Mutations in an antibody Fv designed against a GRF-type zinc finger

The target was a GRF-type zinc finger from Anthemideae: MVVCACGRTAIIRTSWSNYNPGRRFYSCPITGSDCPFIDWFDPPMCQRAVAIIPGLLRGRNNLEHQLREMEQERARIRRRMM

The starting Fv, numbered sequentially along each chain (H: heavy, L: light, target residues unprefixed), was: VH: QVQLVQSGAEVKKPGSSVKVSCKASGGTIEDLTISWVRQAPGQGLEWMGWIAPVLDKTNYAQKFQGRVIITADESSNTAYMELNSLKSEDTAVYYCAKKPSYSGRRRGDPPGFAFDIWGQGTMVTVSS VL: DIVLTQTPLSLPVSLGDQASISCRSSQSLVESGGNTFLHWYLQKPGQSPKLLIYKVSNRFSGVPDRFSGSGSGTDFTLKISRVEAEDLGVYFCSQASSRGLYTFGAGTKLELK

Modelled complex:
């Protein structure tokens, strides 16, 4: 069983960074913990995943930004009609 | 397989700052936890702090809190340690070191929080 | 803060001797999960430290079986069953705590008589 330096059982979290997109790792279960990094759960991501996934995340983030701008504009239109 | 190669020796005046680099090869810096450890001439080892890029987190020894900044740059695969407000007692060899990490498959007891790979060391001399 | 006290600070030996180095912690190093993050390093003259033993008694890859670690709680020992010339240098114990802090002992110099 994998444990943190504090002795608690590790939980599994996912990295979404450019260099480890989708790669799972062992984490301290305590939010805001000062425990050191434990270890990776998954082996290194294949080069194809590293090449593709960050771009997909950027695309999704851009669409979310555009949606938020449209919601703000709709709210402006409502205020003007009031 | 990971190697850590540090920047060259530096001579500094008191009150100045130094920034030592630690370039990783055979591995990706984001995958690692990098600690900085120093050794004054004829003295023992003194841990300064670590950075874990995957956690977006640093931790510093209290003695160095407020004077040390540890960073990592994934694009250059390099970790840095900057020590400010230098004094003559900061004269030391500065090492970067990493903890063991997963290299293929995961089962059984983890390797712990030791330092398995060390850089070659960077001598920093602080003198008038 | 956890203080690690090594004894002796200097250990003169002849080649082939047994050697024993002690590391004592100011606090128990047993974490709530039963793990003890106490490690041993060797620094040969002019070199970076090298990991020998991790978690009290586990030999790191490539470390000869003449090295053994033992202990629990606050008292830990590194033993070398038959000292060779390549074993000369300074030995450090080290600990990692749940607060993400690391400390080292002051070192034990293993040297020829």

All structures and outcomes here were computed by a structure prediction model rather than measured, and real binding may differ.

The first candidate changed V to Y at position H:54 and ranked worse than the starting design, which remained the baseline. In CDR-H2, the valine had rested against the target's F37 and W40. The tyrosine could not be placed reliably, so it is only an inference that its ring was too large for the space beside these aromatics.

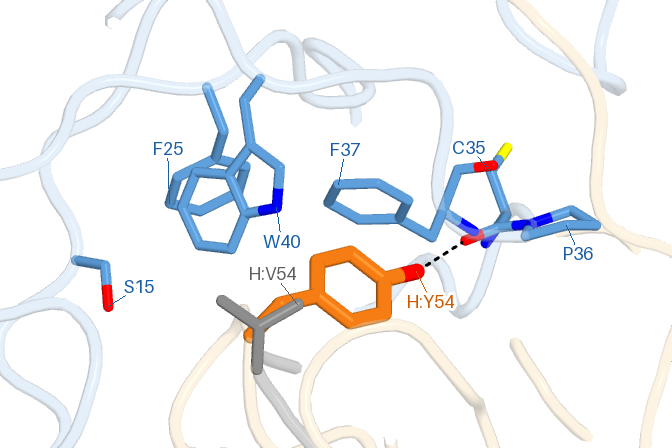
V to Y at H:54, with the old side chain gray, the new one orange, and target residues including F25, F37 and W40 blue. Throughout, dashed lines are the polar contacts of just the one model drawn; the discussion ignores those that don't recur across predictions.

The second candidate combined G to L at L:33, F to N at L:37 and R to E at L:99, and ranked level with the baseline. In CDR-L1, the leucine reached M1 and V3, while the asparagine gave up most of the phenylalanine's contact with A5. Position L:99 in CDR-L3 only grazed D34 with either charge. Added and lost packing may have cancelled out, and the mutations were not kept.

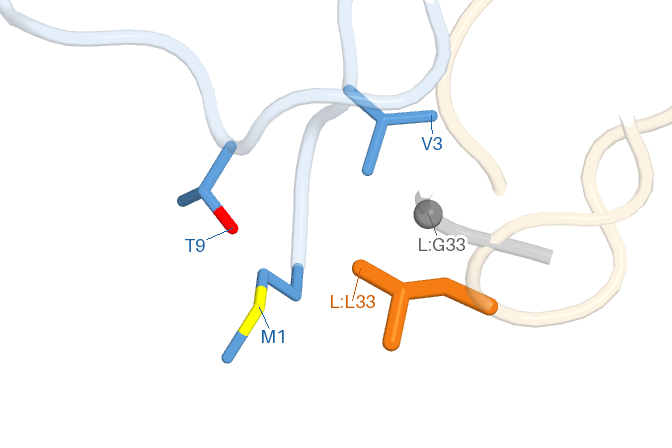
G to L at L:33 near target M1, V3 and T9, with the old binder overlaid on the new pose.

Changing A to I at position L:96 gave a large predicted gain. The alanine in CDR-L3 had made no consistent contact, whereas the isoleucine reached P36. The larger hydrophobic side chain probably filled a gap beside the proline ring, outweighing the loss of a salt bridge between H:K57 and D34. This candidate became the baseline.

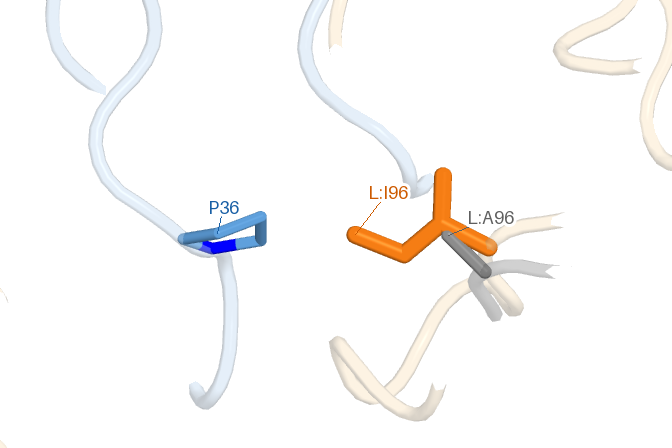
A to I at L:96, shown with target P36.

Next came E to D at H:30 with K to D at H:99, which left the ranking essentially unchanged. The glutamate in CDR-H1 had hydrogen bonded to S17, N20 and the backbone of Y19, and the shorter aspartate retained only the packing against Y19. In CDR-H3, H:D99 lost the lysine's bond to the I38 backbone. New contacts from H:P111 to I38 and D39, and from L:S32 to V3, may have compensated. The baseline stayed as it was.

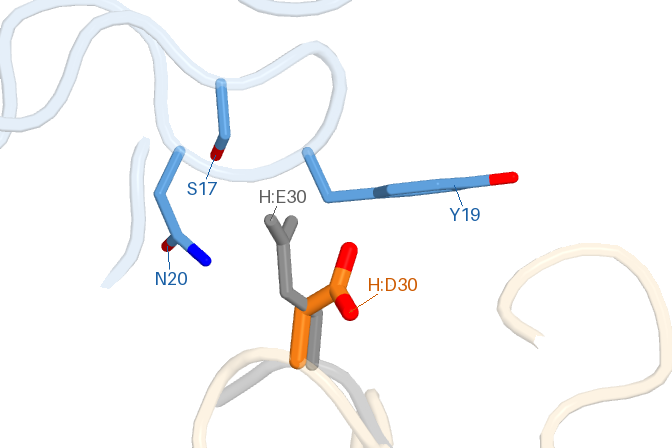
E to D at H:30, shown with target S17, Y19 and N20.

A candidate with F to T at H:113 and F to M at L:37 was predicted to bind far worse and was dropped. H:F113 in CDR-H3 had covered a hydrophobic patch formed by C4, A5, P36 and I38, with L:F37 also lying against C4 and A5. The mutant had no dependable modelled arrangement. Removing both rings plausibly left the patch poorly covered, although their separate effects were unresolved.

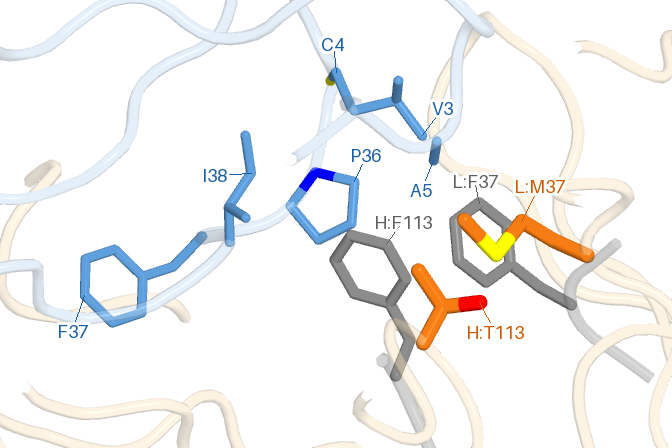
F to T at H:113 and F to M at L:37, with target C4, A5, P36 and I38.

Mutating W to K at H:50, K to W at H:99 and S to L at H:101 brought a large predicted loss, and none was retained. In the baseline, H:W50 in CDR-H2 lay against P36, H:K99 bonded to the I38 backbone, and H:S101 brushed D39 and W40. The new residues' positions were uncertain. A charge beside the proline or extra bulk in CDR-H3 could each have disrupted the fit.

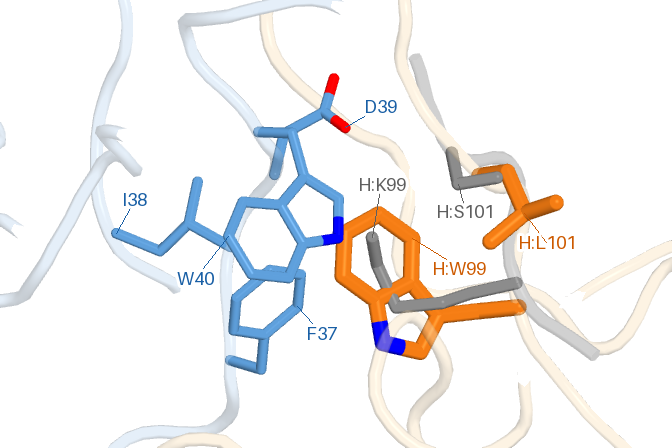
K to W at H:99 and S to L at H:101, with target F37, I38, D39 and W40.

The following candidate carried F to M at H:113, G to F at L:33 and F to R at L:37. It ranked far worse and was discarded. The glycine had only skimmed M1, and the prediction was too unsure to assign new contacts. Both phenylalanines over the patch around A5 had again been replaced. Since the second candidate had tolerated losing L:F37, H:F113 appeared the more important ring, though it was never mutated alone.

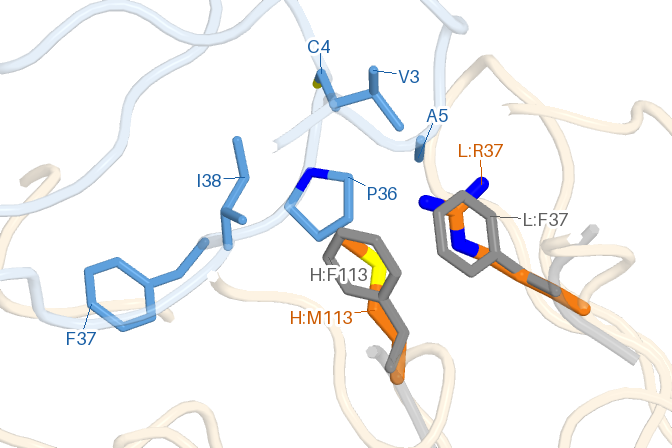
F to M at H:113 and F to R at L:37, with target C4, A5, P36 and I38.

On its own, E to D at position H:30 made no appreciable difference to the ranking, and the baseline was unchanged. The aspartate still leaned on Y19 but lacked the hydrogen bonds to S17, N20 and the Y19 backbone. Those bonds apparently added little, perhaps because water could satisfy the same polar groups on this target loop.

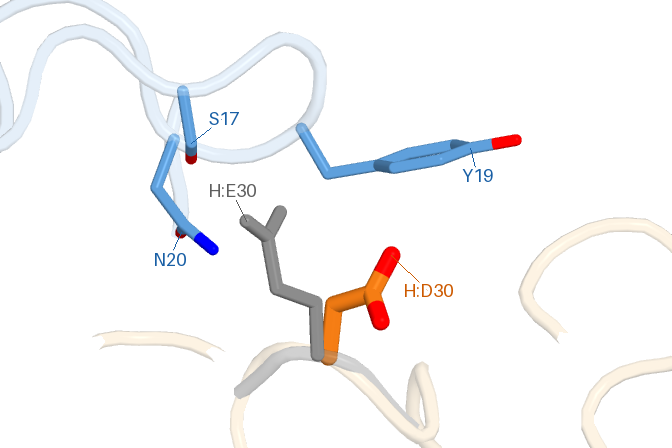
E to D at H:30 beside the target's S17, Y19 and N20.

Two CDR-L1 mutations, E to N at L:31 and N to Q at L:35, together produced a predicted gain and were carried forward. The glutamate had lacked a stable partner, but the shorter, neutral asparagine settled against G7. The glutamine preserved the contact with V3. Elsewhere, H:K99 bonded to the F37 backbone, H:S101 formed a backbone-to-backbone bond with W40, and H:Y102 packed against W40, while L:I96 eased away from P36. The benefit may have come from a shift across the interface, and neither mutation could take sole credit.

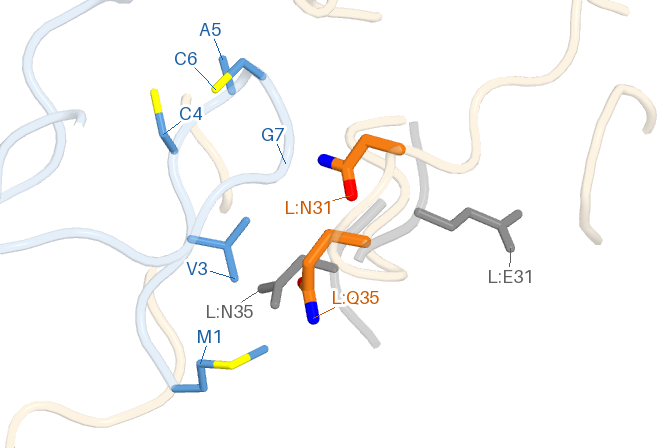
E to N at L:31 and N to Q at L:35, with target V3, A5, C6 and G7.

Against this baseline, Q to W at L:35 with I to A at L:96 ranked worse and was set aside. The tryptophan contacted V3 just as the glutamine had, finding no further partner for its larger surface. The alanine lost the isoleucine's light touch on A5 and P36. A backbone bond between L:G33 and G7 also disappeared, although H:V54 gained contact with F25. The result was consistent with the earlier preference for isoleucine, but the tryptophan may have contributed.

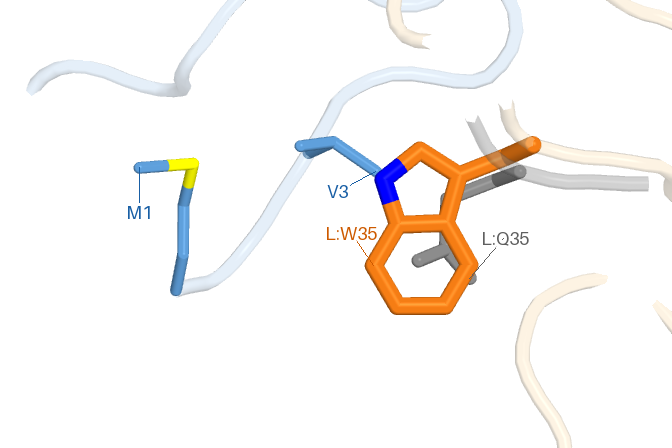
Q to W at L:35, shown with target M1 and V3.

Pairing E to D at H:30 with L to F at H:55 led to a predicted loss, so the baseline held. The aspartate kept its packing against Y19 and a bond to N20. In CDR-H2, the phenylalanine met F25 and F37 as the leucine had, but neighbouring H:W50 lost C35 and H:V54 lost F37. H:T28 also parted from Y19. Because the H:30 mutation had earlier been neutral alone, crowding by the new ring seemed the likelier cause.

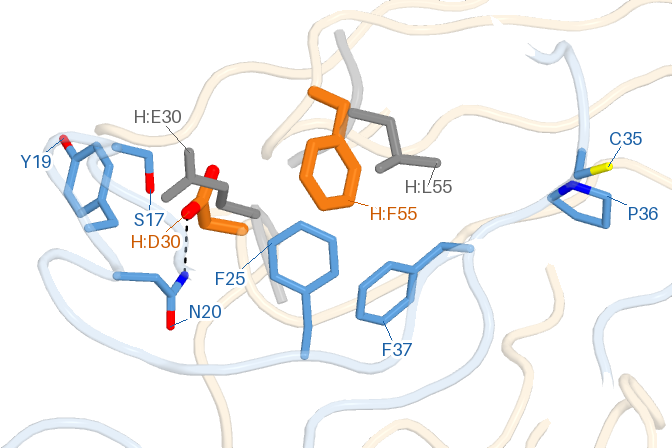
E to D at H:30 and L to F at H:55, with target Y19, N20, F25 and F37.

With E to D at H:30, L to G at H:32 and K to R at H:99, the next candidate ranked about the same and was not adopted. The arginine reproduced the lysine's bonds to the F37 and I38 backbones, as suits another long hydrogen bond donor. In CDR-H1, the aspartate held only N20, and the glycine came marginally into contact with F37 and W40. H:D31 lost its links to N20 and R23 and changed how it bonded to W40, while H:T33 gained contacts with P36 and F37. These exchanges seemed to balance.

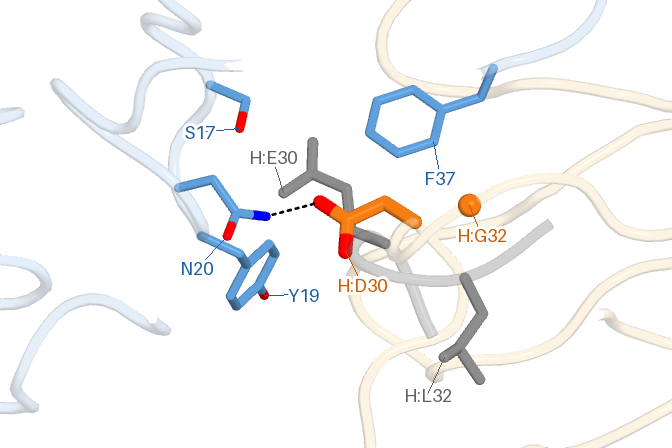
E to D at H:30 and L to G at H:32, with target S17, Y19, N20 and F37.

The combination of L to R at H:55, K to L at H:99 and P to N at H:100 was predicted to bind far worse and was rejected. The arginine left F25 and F37 for the backbones of S33 and C35. H:L99 touched P36, but its nonpolar side chain could not replace the lysine's hydrogen bonds, and H:N100 lost the proline's faint contact with I38 and D39. H:T28 and H:E30 also lost hold of Y19. Uncovering the aromatics and leaving backbone groups unpaired probably cost more than new contacts elsewhere returned.

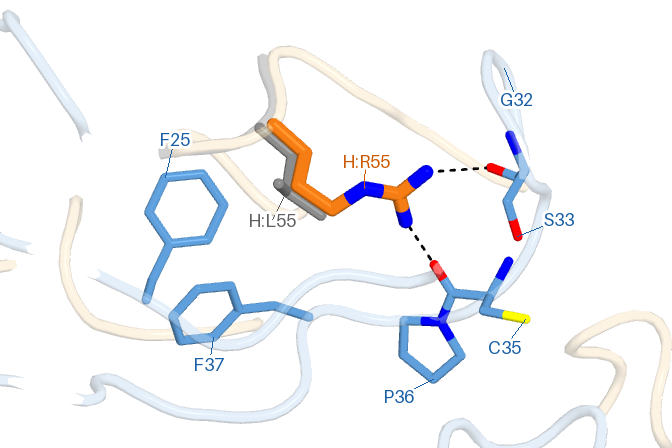
L to R at H:55, shown with target F25, S33, C35 and F37.

Another candidate joined E to D at H:30, T to S at H:33 and L to E at H:55. It ranked better and became the baseline. The glutamate preserved the packing against F25 and F37 while adding a salt bridge to R13 and a hydrogen bond to S27. The smaller H:S33 sat more closely against F37, and H:D30 bonded to both S17 and N20. H:K57 gained bonds to the target's S33 and C35, although the CDR-H3 contacts that had arrived with L:N31 and L:Q35 were lost. Glutamate plausibly suited this site by offering a nonpolar stem to the rings and a negative tip to R13, but no candidate isolated it.

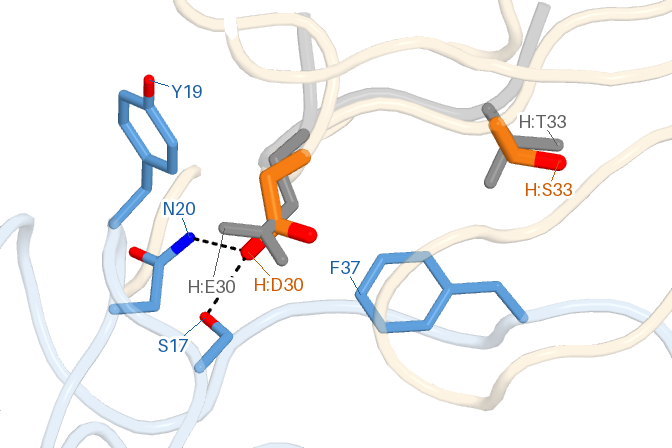
E to D at H:30 and T to S at H:33, with target S17, Y19, N20 and F37.

Changing L to G at H:32, P to Q at H:53 and K to R at H:99 resulted in a predicted loss, and these were not kept. The arginine bonded to the F37 and I38 backbones, the glycine scarcely reached F37 and W40, and neither residue at H:53 engaged the target consistently. H:T28 and H:D30 lost Y19, and H:D31 lost N20 while gaining a bond to W40. The glycine and arginine had been tolerated in an earlier combination, so removing the proline may have loosened CDR-H2, though the contacts did not establish this.

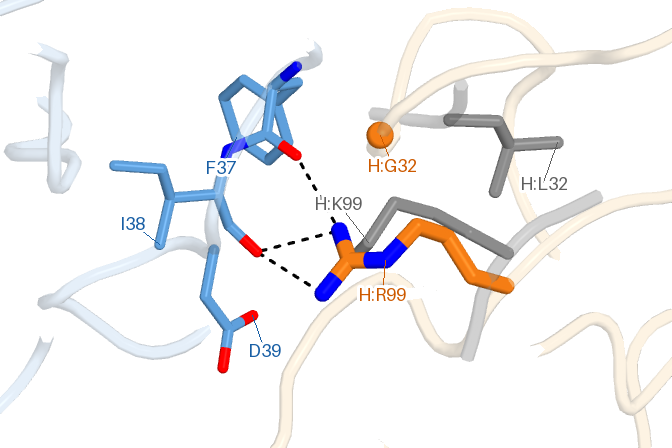
K to R at H:99 and L to G at H:32, with target F37, I38 and D39.

The best design overall carried H:D30, H:S33, H:E55, L:N31, L:Q35 and L:I96. It ranked far better than the start, and its interface was predicted with moderate confidence. Its sequence was: VH: QVQLVQSGAEVKKPGSSVKVSCKASGGTIDDLSISWVRQAPGQGLEWMGWIAPVEDKTNYAQKFQGRVIITADESSNTAYMELNSLKSEDTAVYYCAKKPSYSGRRRGDPPGFAFDIWGQGTMVTVSS VL: DIVLTQTPLSLPVSLGDQASISCRSSQSLVNSGGQTFLHWYLQKPGQSPKLLIYKVSNRFSGVPDRFSGSGSGTDFTLKISRVEAEDLGVYFCSQISSRGLYTFGAGTKLELK

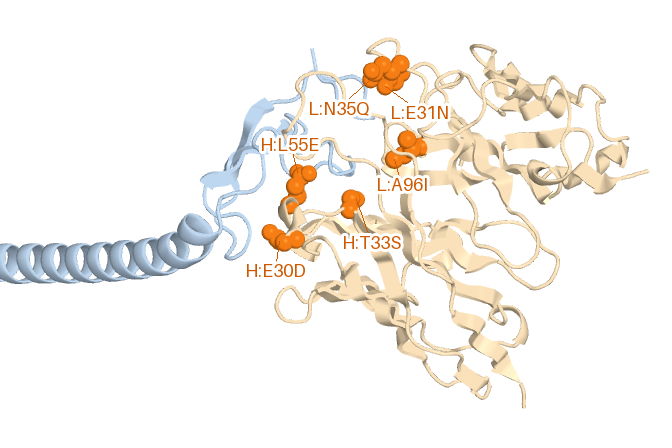
The whole final complex, with the target pale blue, the binder pale orange and side chains that differ from the start as orange spheres.

Taken together, the predictions favored hydrophobic cover over the target's A5, P36 and I38. The clearest evidence was for isoleucine over alanine at L:96, while combined mutations suggested keeping the aromatic H:F113 and H:W50. Against F25, F37 and W40, they favored a compact valine at H:54 and, as part of a combination, a small serine at H:33 and a glutamate at H:55 that also reached R13 and S27. Neutral amides at L:31 and L:35 jointly suited the stretch from V3 to G7.

Either acidic residue served at H:30. Lysine or arginine at H:99 bonded to the target backbone, although a tolerated aspartate suggested that this was not essential. The predictions argued against tyrosine at H:54 and against replacing H:F113 and L:F37 together. With less certainty, because other mutations accompanied them, they also disfavored phenylalanine or arginine at H:55, tryptophan or leucine at H:99, and removal of the proline at H:53.